# Side-chain variants of a minibinder against a Sphingomonadales MPN domain protein

The target is an MPN domain-containing protein from Sphingomonadales, and the sequence used here may represent a single domain of it.

Target sequence: MLISSKDKMLDRICLSKATDVIEYLIVAMARLPVEEVRVLFLDSRNRLISDEVVSRGTISEAPIYPREILKRALALDATALILAHNHPSGDPNPSEGDIDATRRLLKAGKELGLTVHDHIIVGSEGWISLRDRVAFQ

Starting design, a 63-residue minibinder: SLLKFYQIALAISDSIFERMKARYEALGGSATKEEREYYELQKGHYEENAARIERYIAEAKAQ

Here is the predicted structure of the unmutated complex.
Amino acid sequence: MLISSKDKMLDRICLSKATDVIEYLIVAMARLPVEEVRVLFLDSRNRLISDEVVSRGTISEAPIYPREILKRALALDATALILAHNHPSGDPNPSEGDIDATRRLLKAGKELGLTVHDHIIVGSEGWISLRDRVAFQ
Amino acid sequence: SLLKFYQIALAISDSIFERMKARYEALGGSATKEEREYYELQKGHYEENAARIERYIAEAKAQ
Repeated sequence: MLISSKDKMLDRICLSKATDVIEYLIVAMARLPVEEVRVLFLDSRNRLISDEVVSRGTISEAPIYPREILKRALALDATALILAHNHPSGDPNPSEGDIDATRRLLKAGKELGLTVHDHIIVGSEGWISLRDRVAFQ
Repeated sequence: SLLKFYQIALAISDSIFERMKARYEALGGSATKEEREYYELQKGHYEENAARIERYIAEAKAQ
């Protein structure tokens, strides 16, 4: 019996291929008309446990709540996560609020043994990885 | 290609939801009210996401 296309794609979401994750997030989020914050929760083998919407804006920024994200990570027995959100403007450059919230999640996660792999911001004009930017340093 | 890209993303979205659904169903009658409400919220988000990607697929096929 041949493995389905879905099964092959799930194996590719294992985080040895970060570009597959970014491509998925672009399709899922880049064209959204409002801000949406998602978390990809991962197990110890970096296999995707779930893709959860944790916050959604209406006409303004979607707030990021580190405490609620961490509670959910513990409930799932996740050991890692990727934070993602979109900018409806299309411009993926981070705001100061995005940077501050990311730093708070990183600090809190470290205390709980939870790895925050990255924060990906997507928009119709492109995407930014905060791991590759000054915000994580 | 763009069409193939969208089709892959839909397959990923569907597979992620099936895993989340299976975790929820394993709780059975022991699911708390909070767990049930959270699952229904995320199911709704998945349905919206899937419908949107289907629309992108239709757009890509029309070019």

The site on the target combines a helical face (D20, E23, Y24, V27, A28) with strand residues (R38, I49 to V53, R56). Loop residues such as R12, I13, R31, L32 and L48 also belong to it, as do the helical residues R72 and L76. The binder meets this surface with two helices.

Everything said here about structures and binding outcomes comes from computational prediction, not from measurement. Each candidate is made from the running best, initially the starting design, and is compared with it.

## Contacts along both binder helices

The first candidate carries F5L in binder helix 1, where the phenylalanine lies against target E23. Predicted binding is essentially unchanged, and the mutation is not kept. The leucine touches target E23 and V27, which suggests that an aromatic ring is unnecessary here.

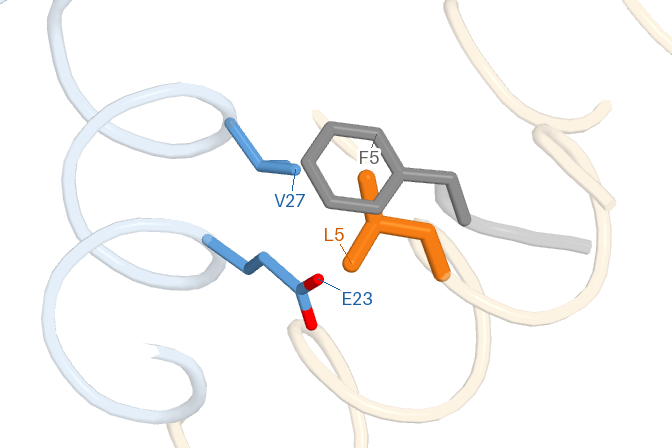
F5L beside target E23 and V27, with the old side chain in gray, the new one in orange and target residues in blue. Throughout, dashed lines are the polar contacts of just the one model drawn; the text goes by what most predictions agree on, which may be fewer bonds.

Y56F removes the hydroxyl from a helix 2 tyrosine that rests against target R31. The candidate scores below the running best and is dropped. It cannot be placed reliably on the target, so no particular contact explains the loss.

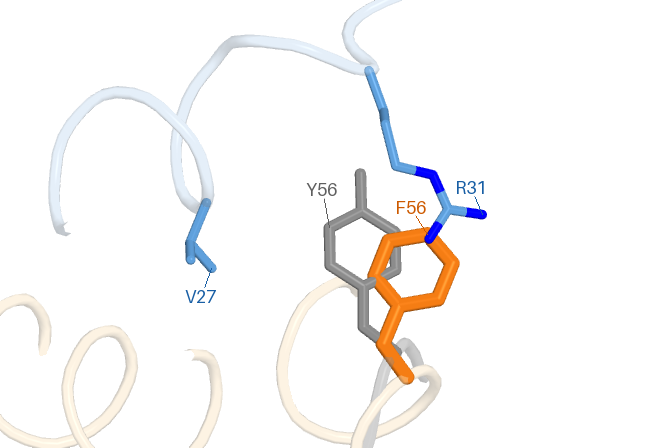
Y56F laid onto the earlier design's pose, with target V27 and R31.

I16M and Q42F are introduced together. Binder I16 sits against target L48, S50 and D51, while binder Q42 touches target E52 and hydrogen-bonds to the backbone of V53. The modelled interaction gets weaker, and the starting design stays. The binding pose is uncertain; phenylalanine cannot make the glutamine's hydrogen bond, but either mutation could be responsible.

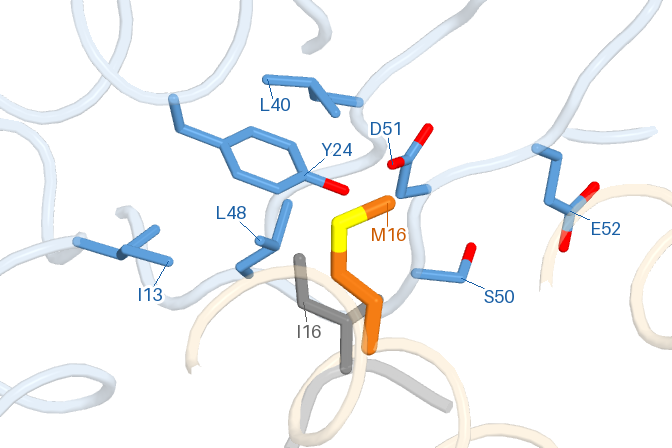
I16M laid onto the earlier design's pose, among target residues including L48, S50 and D51.

## Helix 1 and the target's N-terminal region

I8R puts a long, positively charged side chain in place of an isoleucine that contacts target M9. Predicted binding is greatly improved, and this candidate becomes the running best. Binder R8 forms a salt bridge with target E23. Further along the helix, binder S13 now meets target Y24, and binder R19 meets target R47 and I49. Pairing with an acidic residue probably helps helix 1 settle against the site.

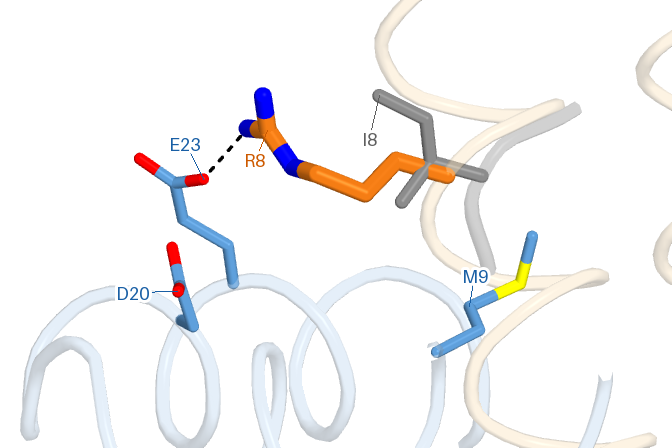
I8R with target M9, D20 and E23.

D14L replaces an aspartate that, in the running best, only grazes target K6. The candidate comes out far behind in the prediction and is discarded. The leucine finds no lasting partner, and binder S13, R19 and M20 lose their contacts with target Y24, I49 and S50, respectively. An acidic side chain near the lysine may help position the helix, although so faint a contact hardly accounts for the size of the loss.

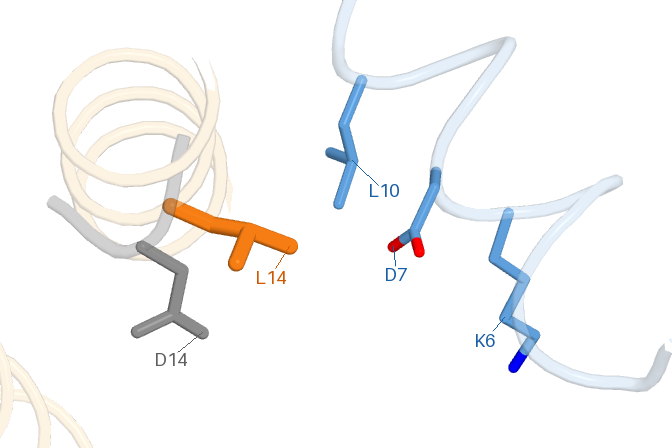
D14L with target K6, D7 and L10.

## Helix 2 and the target's strands

The next candidate combines Q42H with R52M. Binder Q42 contacts target E52 and the V53 backbone. Binder R52 hydrogen-bonds to the backbone of target A28 and leans on L32, though it lies near the like-charged target R38. The pair scores far below the running best and is not retained. The histidine touches target E52 and V53 and the methionine touches A28, but both backbone hydrogen bonds disappear, as does the bond from binder N49 to target R38. These losses seem to outweigh any relief of charge repulsion.

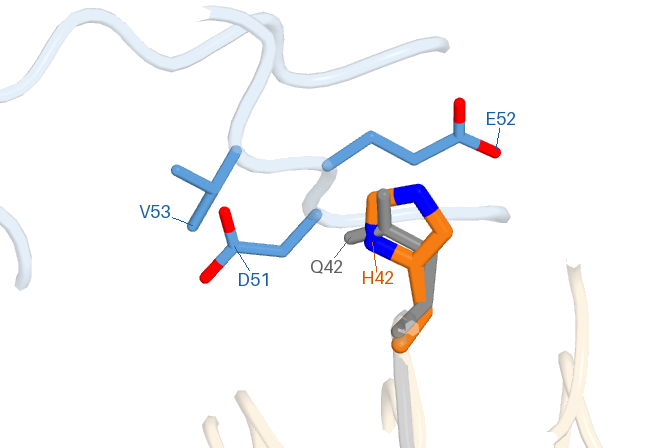
Q42H with target D51, E52 and V53.

Q42V changes the same glutamine alone, again at its contact with target E52 and V53. The mutation is predicted to be harmful and is left out. Valine only brushes target S50 and D51, and binder R23 stops resting against target L76. Binder Y38 gains contacts with target S50 and L76, and binder H45 takes up a hydrogen bond to the V53 backbone. Apparently this does not make up for the reach and polar tip of glutamine.

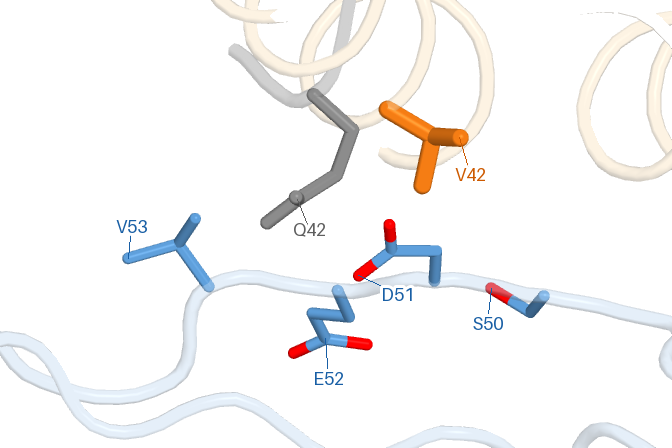
Q42V with target S50, D51, E52 and V53.

Binder N49 hydrogen-bonds to target Y24 and R38, and N49V exchanges its amide for a branched nonpolar group. The modelled interaction gets much weaker, so the asparagine stays. No dependable pose emerges. A likely reason is that valine cannot supply the polar links to the target's helix and strand.

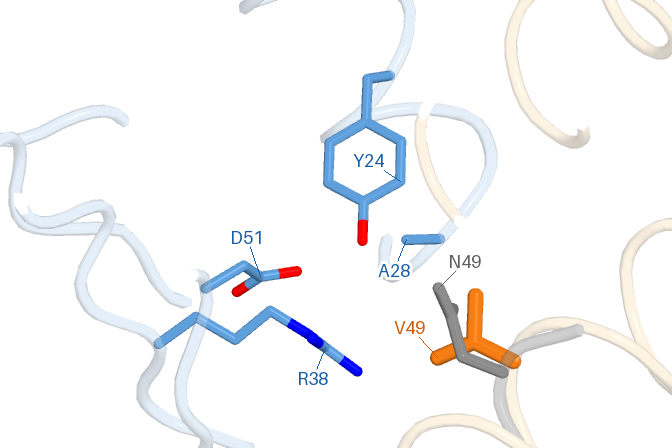
N49V with target Y24, A28, R38 and D51.

## Helix 1 from the helical face to the strands

R8A and A9K alter neighboring binder residues, the first paired with target E23 and the second tucked against target V27. Predicted binding is sharply reduced, and neither is kept. The binder's placement becomes uncertain. Removing the salt bridge and crowding a lysine into an alanine's space are both plausible causes, which this candidate cannot separate.

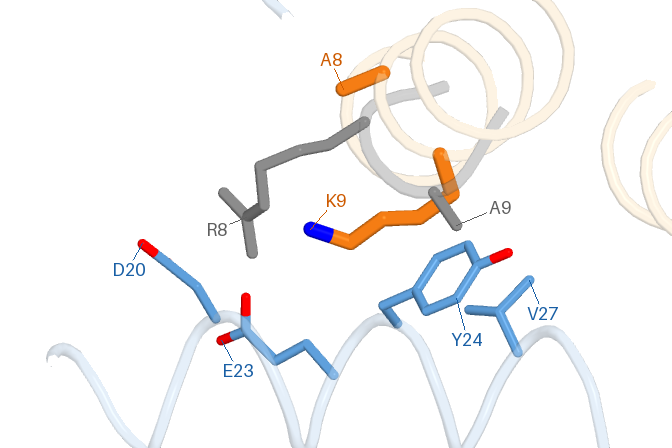
R8A and A9K with target D20, E23, Y24 and V27.

A9V enlarges the alanine facing target V27, while R52S shortens the arginine that reaches target A28 and L32. Together they come out far behind in the prediction, leaving the running best in place. The prediction settles on no clear arrangement. Added bulk at position 9, lost reach at position 52, or both may be to blame.

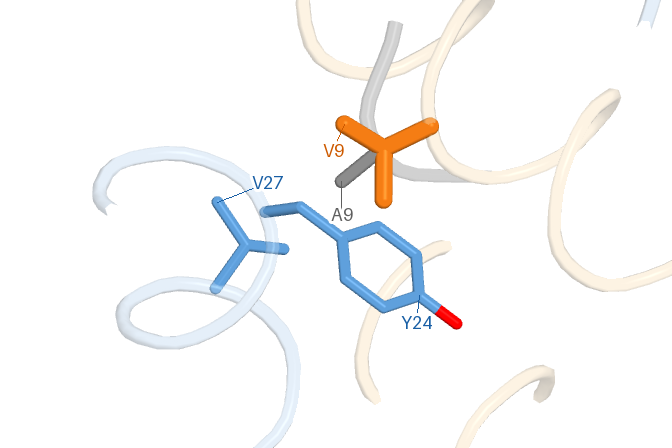
A9V with target Y24 and V27.

R23A truncates an arginine that lies along target L76 and hydrogen-bonds to its backbone. This mutation is predicted to be very harmful and is rejected. The alanine has no stable contact, and binder S13, R19 and M20 part from target Y24, I49 and S50. The arginine therefore appears to anchor this end of helix 1, supporting contacts several turns away.

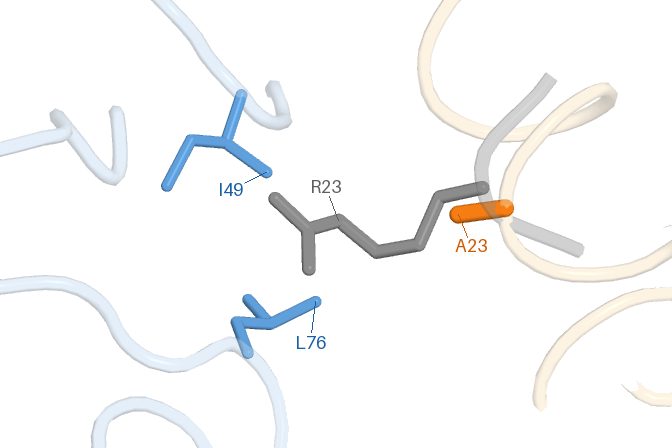
R23A with target I49 and L76.

F5K and I16A replace two hydrophobic residues: the phenylalanine against target E23 and V27, and the isoleucine against target L48, S50 and D51. The modelled interaction gets stronger, and both mutations enter the running best. The lysine only skims target E23 and V27, and the alanine retains the contact with L48. Binder A9 gains target Y24, binder R19 trades target R47 for L48, and binder M20 leaves target S50. A smaller residue at position 16 may let the helix sit more comfortably by the partly polar strand, but neither mutation is tested alone.

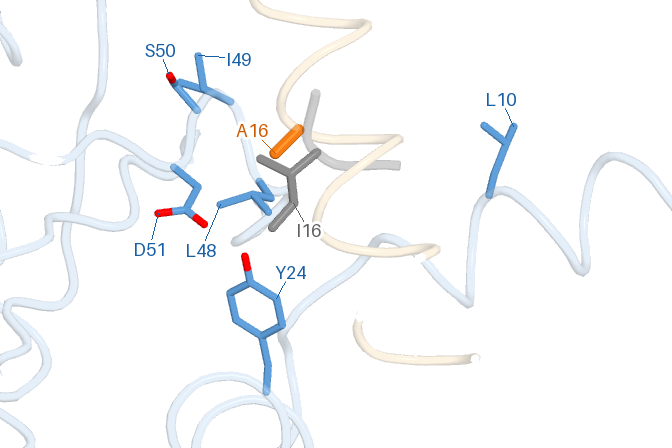
I16A among target residues including Y24, L48, S50 and D51.

## The target's loops and the surface around its Y24

E59F substitutes an aromatic ring for the helix 2 glutamate that forms a salt bridge with target R31. The candidate scores about level with the running best and is not adopted. Phenylalanine makes no persistent contact, binder Y56 loses target R31, and binder R19 no longer rests against target L48. The salt bridge seems to contribute little, as is common for charge pairs exposed to water.

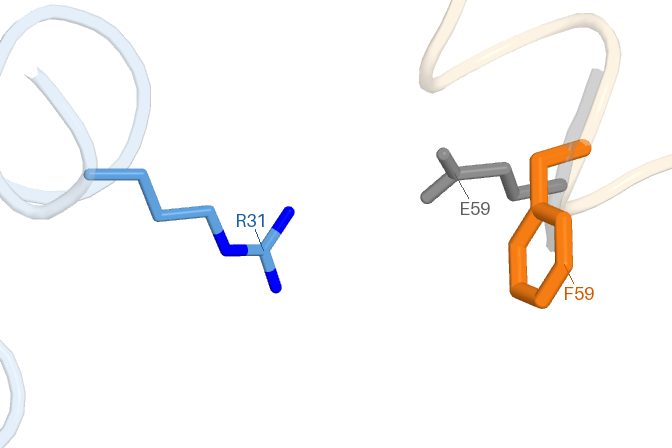
E59F with target R31.

A9Q lengthens the alanine that now sits against target Y24 and V27. Predicted binding is reduced, and alanine is retained. The glutamine keeps both contacts and hydrogen-bonds to the backbone of target E23, while binder K5, A16 and M20 gain interactions with target E23, D51 and E52. However, binder N49 loses its bond to target R38, and binder R52 and R19 lose packing against target L32 and L48. Extra bulk here probably shifts the binder, a reading consistent with the candidates containing A9K and A9V.

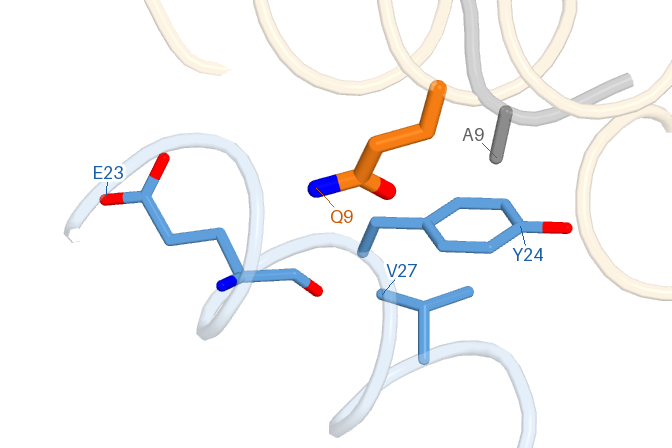
A9Q with target E23, Y24 and V27.

R19Q removes the charge from a residue that touches target L48 and hydrogen-bonds to its backbone. The candidate comes out ahead in the prediction and is the new running best. Glutamine hydrogen-bonds to target R12 and lies against R12 and I49, while binder A16 and M20 gain target D51 and E52. A neutral amide likely suits the neighborhood of target R12 better than another positive charge. The gain comes even though binder R23 now lies near that arginine and binder E59 loses its salt bridge.

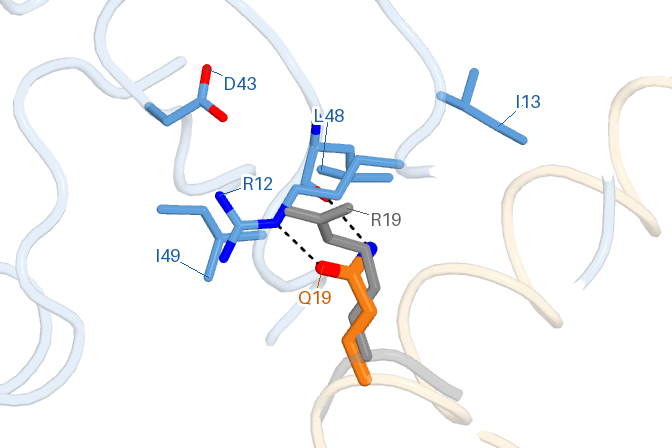
R19Q with target R12, I13, D43, L48 and I49.

S13W introduces a large indole ring where a serine touches target Y24. It scores below the running best and is set aside. The tryptophan reaches target Y24, R38 and D51, but binder A16 loses target S50 and D51, and binder N49 loses its hydrogen bond to Y24. The ring appears to make its own contacts at the expense of nearby ones.

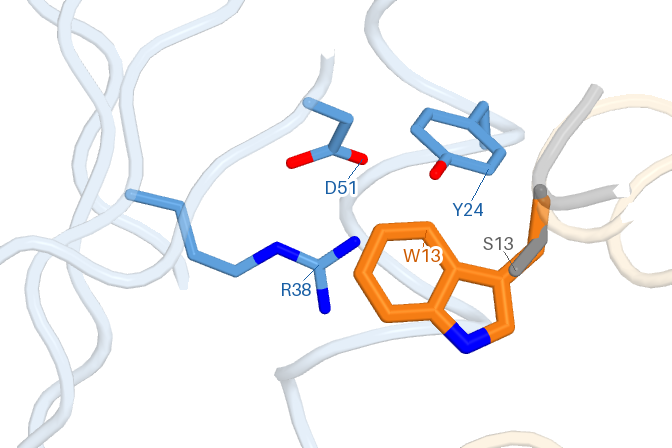
S13W with target Y24, R38 and D51.

## Helix 2 beside target V27 and R31

Y56L replaces the tyrosine that now lies against both target V27 and R31. The mutation is predicted to be harmless, but offers no clear advantage and is not carried forward. Leucine makes only glancing contact with target V27. Elsewhere, binder R8 pairs with target D20, and binder R23 is no longer close to target R12. These shifts may offset the lost packing, though the contacts do not explain why leucine is tolerated here when phenylalanine was not in the starting design.

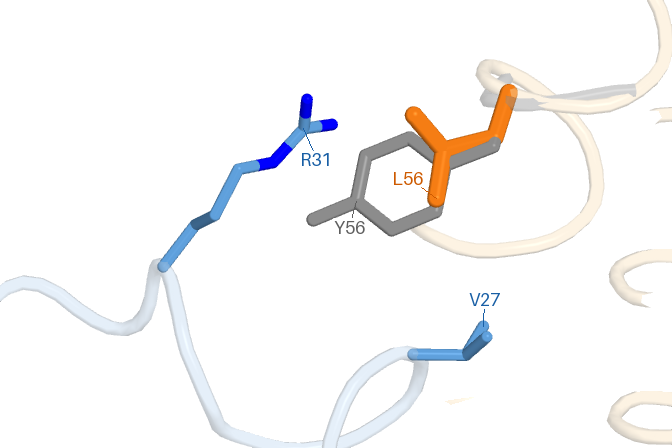
Y56L with target V27 and R31.

E59R reverses the charge of a glutamate that by now scarcely reaches target R31. Predicted binding is about the same, and the running best stands. The new arginine lies near the like-charged target R31 without evident cost, which agrees with E59F in suggesting a permissive position.

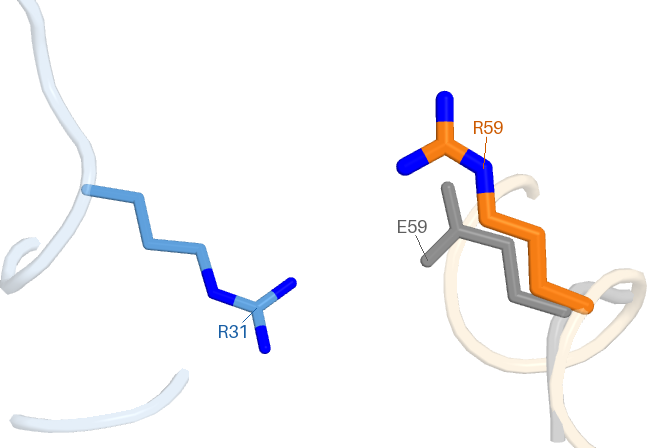
E59R with target R31.

I53V trims one carbon from an isoleucine in contact with target V27. The modelled interaction holds roughly steady, and isoleucine stays. Valine preserves the contact, and binder E59 regains its salt bridge with target R31. Binder S13 and N49 lose their links to target Y24, and binder A16 loses target D51. Either branched hydrophobic residue seems adequate against the target's valine.

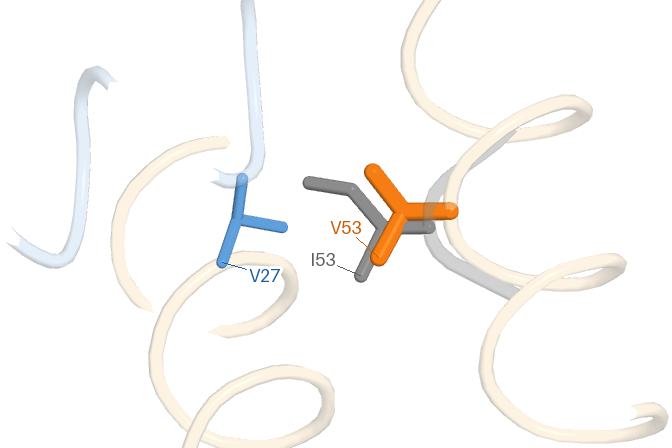
I53V with target V27.

## The resulting interface

The overall best design carries F5K, I8R, I16A and R19Q. It scores far above the starting design, and its interface is predicted with confidence.

Final sequence: SLLKKYQRALAISDSAFEQMKARYEALGGSATKEEREYYELQKGHYEENAARIERYIAEAKAQ

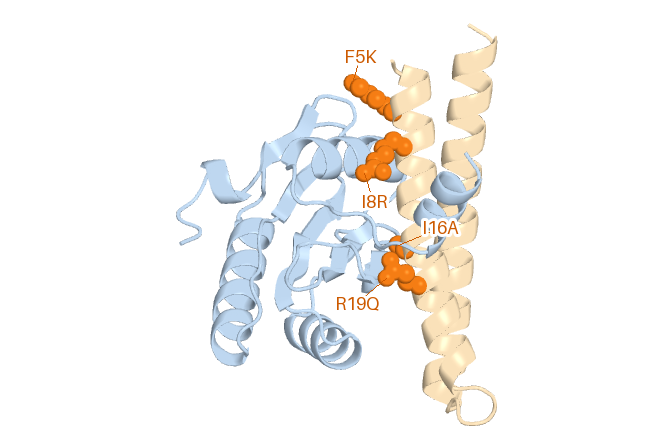
The whole final complex, with the target in pale blue, the binder in pale orange and side chains that differ from the start as orange spheres.

## What the target wants from a binder

On binder helix 1, the predictions favor small residues facing target Y24, V27 and L48: alanine at 9, serine at 13 and, on the evidence of a paired mutation, alanine at 16. They favor arginine at 8, near the acidic target D20 and E23, although its salt bridge does not persist in the final model. Aspartate is preferred to leucine at 14, and glutamine to arginine at 19, beside target R12. Position 23 favors the reach of arginine, which in the final model hydrogen-bonds to target S50 and the I49 backbone while touching L76.

On helix 2, the predictions favor hydrogen-bonding side chains: glutamine at 42 for the backbone of target V53, and asparagine at 49 for target Y24 and R38. Arginine at 52 probably belongs with them, although it is changed only alongside other residues. Binder Y6, I12, Y38, H45 and E48 also line the modelled interface but are untested. Positions 5, 53 and 59 tolerate the substitutions tried, while position 56 gives mixed results.

The predictions argue against adding bulk at positions 9 and 13, and against nonpolar replacements at 14, 23, 42 and 49. They favor side chains that let both helices stay seated over larger ones that add local contacts while disturbing others.